The target was a DRTGG domain-containing protein from a Clostridiales bacterium.

Target sequence: MRTVSEIIEAMNLNVLTEVYRPDAEVKKGYAGDMLSHVMAHLESSECWFTILNSINVIAVASLNECPLVILTEGVVLQDPVVEKAKDEEICVCNTDMDTYTACAVLNGIMETMEA

Starting antibody Fv, numbered sequentially along each chain: VH: EVQLVESGGGLIQPGGSLRLSCAASGLTFSSSVFSWVRQAPGKGLEWVSVINKSGRGWYADSVKGRFTISRDNSKNTLYLQMNSLRAEDTAVYYCARHESYGLSWGQGTLVTVSS VL: DIQMTQSPSSLSASVGDRVTITCQASQDTNSSANWYQQKPGKAPKLLIYDTSSLHTGVPSRFSGSGSGTDFTFTISSLQPEDIATYYCQQLYEVSLTFGQGTRLEIK

All structures and outcomes described here are computed predictions, and none was tested by experiment.

The first variant changed heavy Trp58 to Leu, heavy Ser100 to Tyr and light Asp50 to Ser, and was predicted to bind far more weakly than its parent, the starting design. Trp58 in CDR-H2 had rested against target Ser62 and Leu63, and Asp50 in CDR-L2 against target Met34. Ser100 in CDR-H3 had hydrogen-bonded to target Ser36 and His41, where a tyrosine ring may be too bulky. The variant could not be placed reliably, so the cause stayed uncertain.

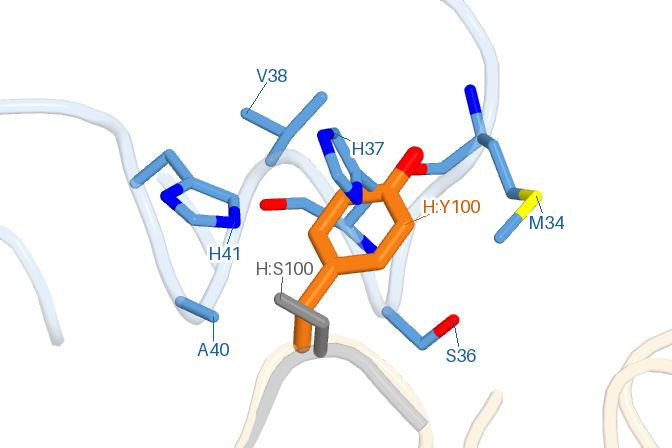
Heavy Ser100 to Tyr, overlaid on the parent's pose near target Ser36, His37 and His41, with the old side chain gray, the new one orange and target residues blue. Here and below, any dashes link polar atoms that lie close in one sampled model; the text goes by what most predictions agree on, which may be fewer bonds.

Changing light Asp50 to Leu and light Leu91 to Tyr greatly reduced predicted binding. Asp50 had touched target Met34, and Leu91 in CDR-L3 had hydrogen-bonded through its backbone to target Asn56. Tyrosine could in principle keep a backbone bond, but no trustworthy complex emerged to show what happened.

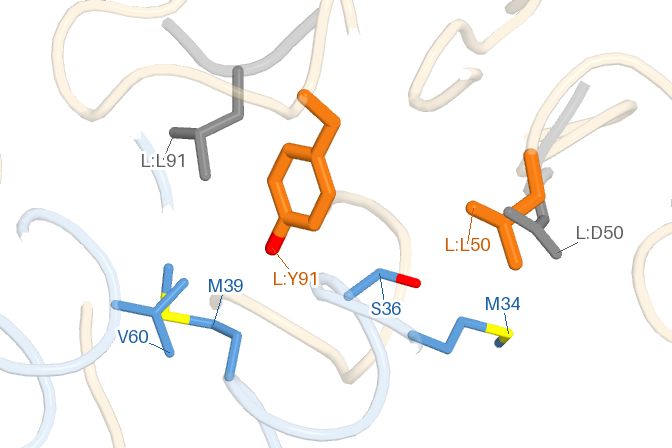
Light Leu91 to Tyr and Asp50 to Leu, overlaid on the parent's pose near target Met34, Ser36, Met39 and Val60.

With heavy Asn52 to Asp and heavy Ser54 to Phe, the design came out far behind in the prediction. Both CDR-H2 residues had hydrogen-bonded to target Glu65, and Asn52 also to the backbone of target Ser62. The new binding mode was unresolved, but replacing hydrogen-bond donors with an acid and a nonpolar ring plausibly suited the glutamate poorly.

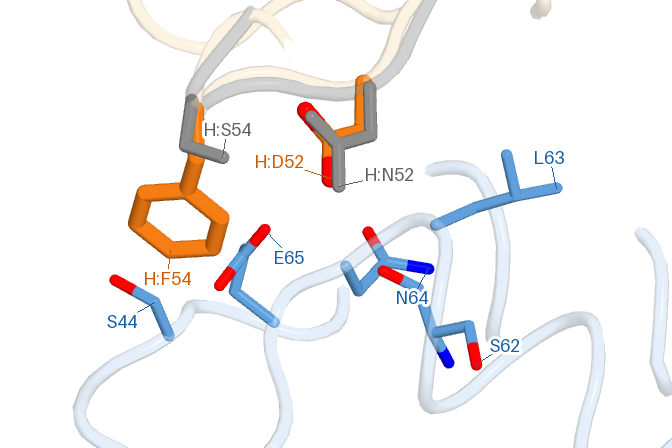
Heavy Asn52 to Asp and Ser54 to Phe, overlaid on the parent's pose near target Ser62, Leu63 and Glu65.

Heavy Asn52 to Met with heavy Arg56 to Lys was predicted to bind worse. Methionine lay against target Met39 and Leu63 but could not replace the asparagine's hydrogen bonds. Lysine kept the positive charge yet lost the salt bridge to target Glu88, only grazing target Glu65. The added nonpolar contact apparently did not repay these polar losses.

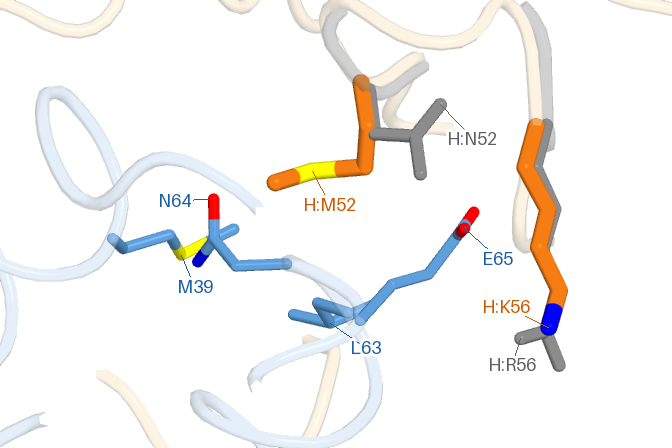
Heavy Asn52 to Met and Arg56 to Lys near target Met39, Leu63 and Glu65, with the parent overlaid on the variant's pose.

Predicted binding was reduced by heavy Val50 to Gly together with light Tyr92 to Ser. Val50 in CDR-H2 had helped cover target Leu63, and Tyr92 in CDR-L3 had leaned on target Ile55. Neither smaller residue kept a lasting contact, so lost hydrophobic burial at one or both sites was a likely cause.

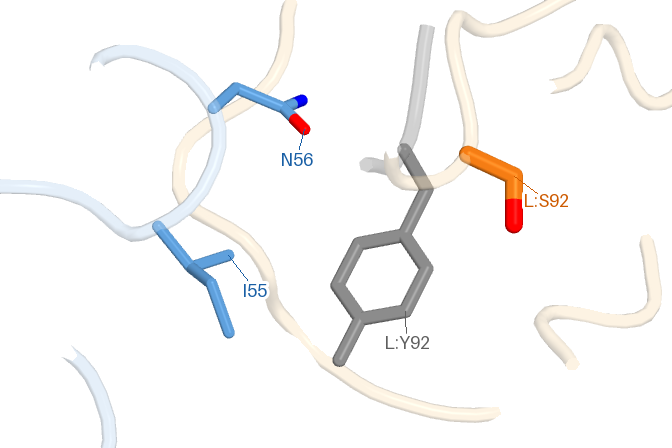
Light Tyr92 to Ser beside target Ile55 and Asn56.

A variant with heavy Asn52 to Ser and heavy Trp58 to Asp was far inferior by the score. Serine still reached target Leu63 and Glu65 but dropped the bond to the target Ser62 backbone. Aspartate gave up the tryptophan's packing against target Ser62 and Leu63. Heavy Arg56 found new bonds to target Ser62 and Glu65, which seemingly could not compensate.

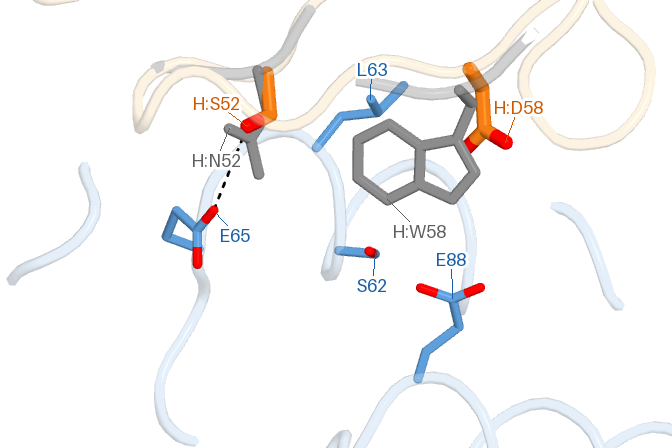
Heavy Asn52 to Ser and Trp58 to Asp near target Ser62, Leu63, Glu65 and Glu88.

Heavy Lys53 to Tyr with light Asn30 to Gln was predicted to bind more tightly, and became the parent. In CDR-H2, tyrosine kept the hydrogen bond to target Asn64, added packing there, and bonded to the backbone of target Met39 instead of Leu42. In CDR-L1, Asn30 had only brushed target Ser54. The longer glutamine lay along the target's Leu52 to Ser54 loop, hydrogen-bonding to Asn53 and the loop backbone. Neighboring light Thr29 gained backbone bonds to target Ser54 and Asn56. The extra reach probably helped, though the changes were not separated.

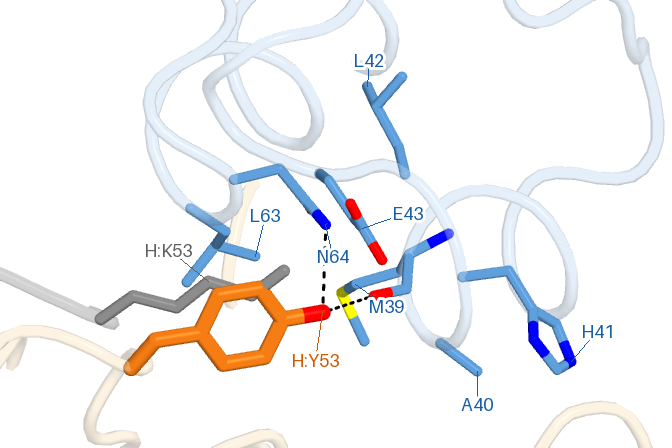
Heavy Lys53 to Tyr among target Met39, Leu42, Leu63 and Asn64.

Light Tyr92 to His and light Glu93 to Gly improved predicted binding, and both were carried forward. These CDR-L3 residues gave up their packing against target Ile55, and the salt bridge from Glu93 to target Lys84 disappeared. Histidine only skimmed target Asn56, while glycine kept the backbone bond to it. However, light Thr29 now met target Ile55, and light Leu91 settled against Asn56. Smaller residues may have let their neighbors fit more closely.

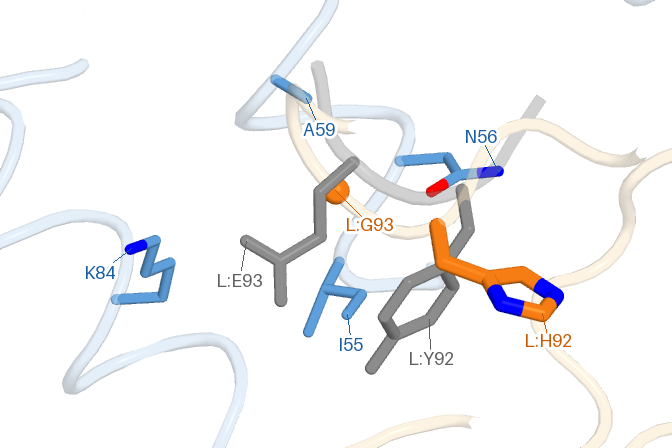
Light Glu93 to Gly and Tyr92 to His near target Ile55, Asn56 and Lys84.

The variant with heavy Val33 to Tyr and light Gly93 to Ile came out behind in the prediction. Val33 in CDR-H1 had sat against target Met39 and Leu63. Tyrosine kept Leu63, left Met39 and hydrogen-bonded to target Asn64, while heavy Tyr53 lost its own bond to that residue. Heavy Asn52 also lost its bond to target Ser62, suggesting that the ring disturbed CDR-H2. Isoleucine kept the backbone bond to target Asn56 and added nothing.

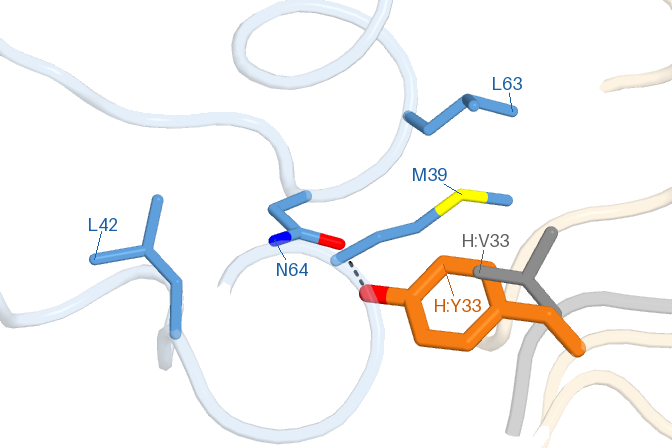
Heavy Val33 to Tyr near target Met39, Leu63 and Asn64.

Heavy Tyr53 back to Lys, heavy Ser54 to Gly and heavy Trp58 to Tyr gave a design predicted to bind better, which became the parent. Lysine held the contacts with target Asn64 and the Leu42 backbone that Tyr53 had by then, and added a backbone-to-backbone bond with target Leu63. Heavy Gly54 and Asn52 no longer hydrogen-bonded to target Glu65, but the flexible glycine may have helped the loop settle. Tyr58 kept a ring against target Leu63, and its hydroxyl could now reach target Glu88.

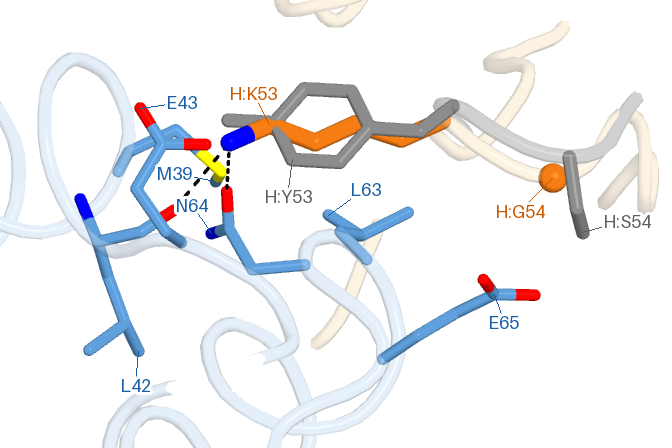
Heavy Tyr53 to Lys and Ser54 to Gly near target Leu42, Leu63, Asn64 and Glu65.

Predicted binding was essentially unchanged by light Gln30 to Lys with light His92 to Tyr, and the parent was kept. Lysine still lay against target Ser54 but lost the glutamine's hydrogen bonds, and light Leu91 let go of target Asn56. Tyrosine regained target Ile55, and light Ser31 bonded to Asn56. Gains and losses may have cancelled.

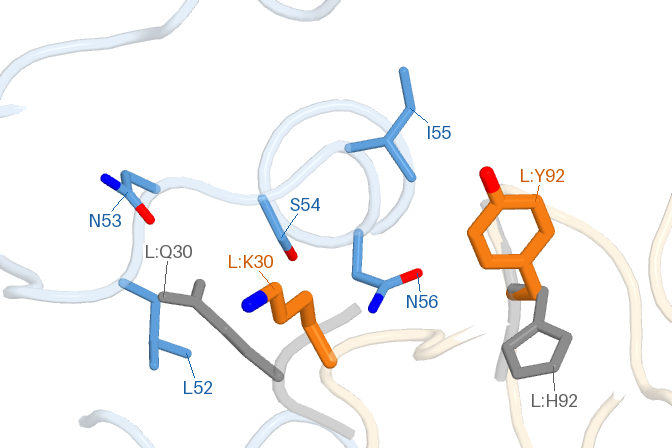
Light Gln30 to Lys and His92 to Tyr along target Leu52 to Asn56.

Heavy Tyr101 to Gln with light Gln30 to Val was predicted to bind much more weakly. Valine, short and nonpolar, made only glancing contact with target Ser54 and none of the glutamine's bonds. Position 101 in CDR-H3 hardly met the target with either residue, yet adjacent heavy Ser100 lost its bonds to target His37 and His41. The tyrosine may have been supporting that loop.

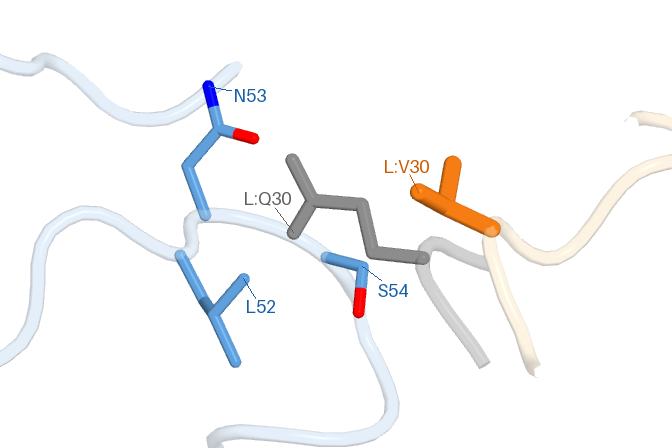
Light Gln30 to Val beside target Leu52, Asn53 and Ser54.

Restoring the starting residues with heavy Tyr58 to Trp and light Gln30 to Asn left the design far behind in the prediction. Tryptophan covered target Ser62 and Leu63 but lacked the bond to target Glu88. Asparagine again fell short of the loop around target Asn53, and light Thr29 lost its bond to target Asn56. Together with the lysine and valine variants, this suggested that length mattered at light position 30.

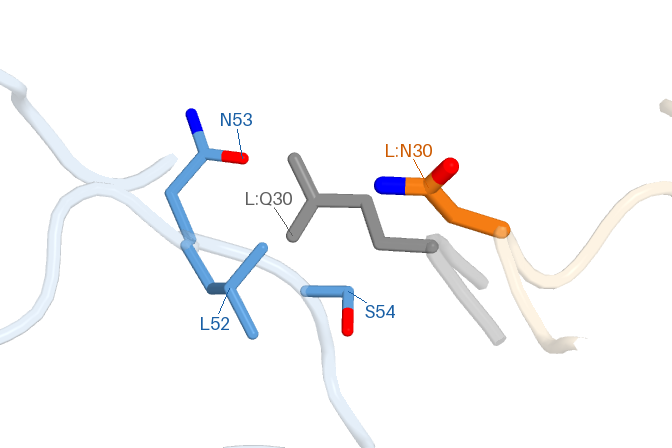
Light Gln30 to Asn beside target Leu52, Asn53 and Ser54.

Heavy Asn52 to Asp, heavy Tyr58 to Asp and light Thr29 to Val sharply reduced predicted binding. No dependable pose was found. The aspartates replaced residues that had covered target Leu63, and may have been repelled by target Glu65 and Glu88. Thr29 had bonded to target Ser54 and Asn56 through its backbone, so the effect of valine was unclear.

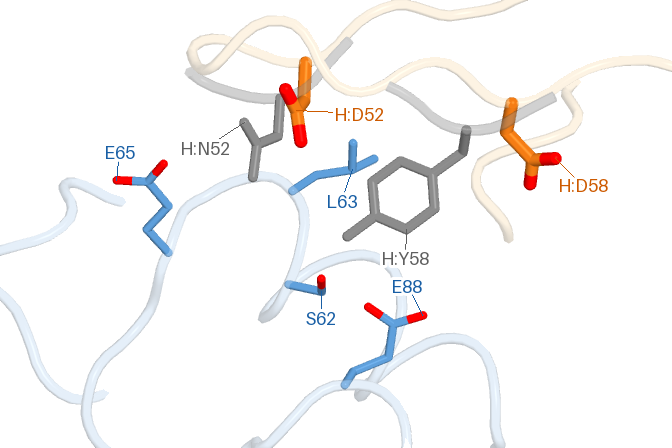
Heavy Asn52 to Asp and Tyr58 to Asp, overlaid on the parent's pose near target Ser62, Leu63, Glu65 and Glu88.

A variant carrying heavy Lys53 to Trp, heavy Arg56 to Ile and heavy Tyr58 to Ile was predicted to bind far worse. Tryptophan rested on target Asn64 without any of the lysine's hydrogen bonds. Ile56 touched target Glu65, Ile58 scarcely reached target Leu63, and neither could bond to target Glu88. Heavy Val33 also lost target Met39 and Leu63. Hydrophobic side chains seemed a poor match for this polar rim.

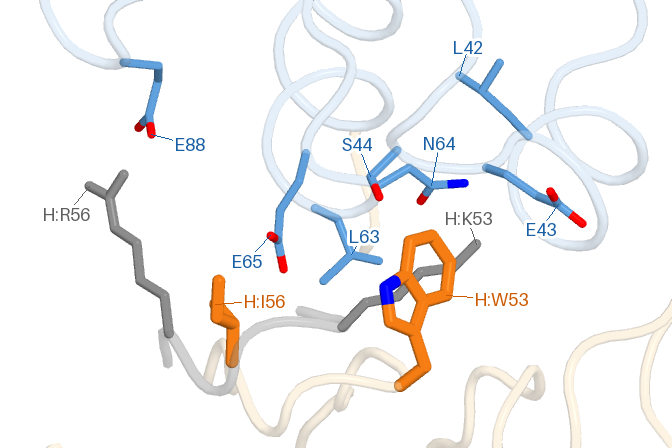
Heavy Lys53 to Trp and Arg56 to Ile near target Leu42, Asn64, Glu65 and Glu88.

The best design overall was the last parent, predicted to bind far better than the start and with a confidently modelled interface. It carried heavy Ser54 to Gly and Trp58 to Tyr, and light Asn30 to Gln, Tyr92 to His and Glu93 to Gly.

Final sequence: VH: EVQLVESGGGLIQPGGSLRLSCAASGLTFSSSVFSWVRQAPGKGLEWVSVINKGGRGYYADSVKGRFTISRDNSKNTLYLQMNSLRAEDTAVYYCARHESYGLSWGQGTLVTVSS VL: DIQMTQSPSSLSASVGDRVTITCQASQDTQSSANWYQQKPGKAPKLLIYDTSSLHTGVPSRFSGSGSGTDFTFTISSLQPEDIATYYCQQLHGVSLTFGQGTRLEIK

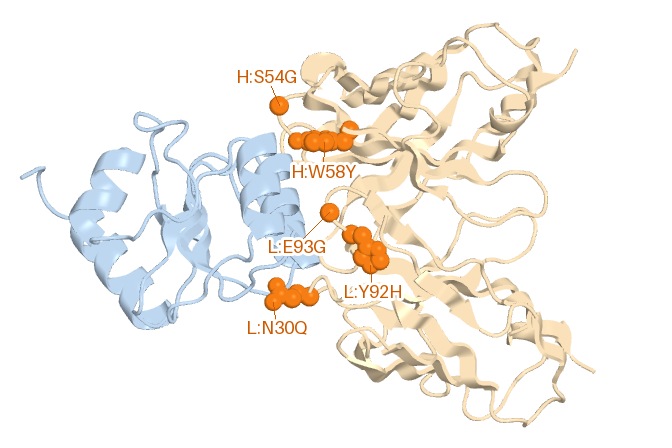
The final complex, with the target pale blue, the binder pale orange and side chains that differ from the start shown as orange spheres.

The predictions favored compact hydrophobic cover for the target's helical Leu63 and Met39, supplied by heavy Val33 and Val50, light Leu91 and Val94, and an aromatic ring at heavy position 58. Around this core they favored hydrogen-bond donors: heavy Asn52 for the target Ser62 backbone, heavy Lys53 or Tyr53 for target Asn64, and heavy Arg56 and Tyr58 for target Glu88. Small, polar heavy Ser100 suited target His37 and His41. On the light chain, a long polar residue at position 30, particularly glutamine, suited the loop around target Asn53, while the backbones of positions 29, 91 and 93 held target Asn56. Glycine fitted at heavy 54 and light 93.

The predictions disfavored variants with acids at heavy 52 or 58, aliphatic replacements at heavy 56 or 58, bulky rings at heavy 33 or 100, or short side chains at light 30. Because the changes always came in groups, each of these preferences remained an inference.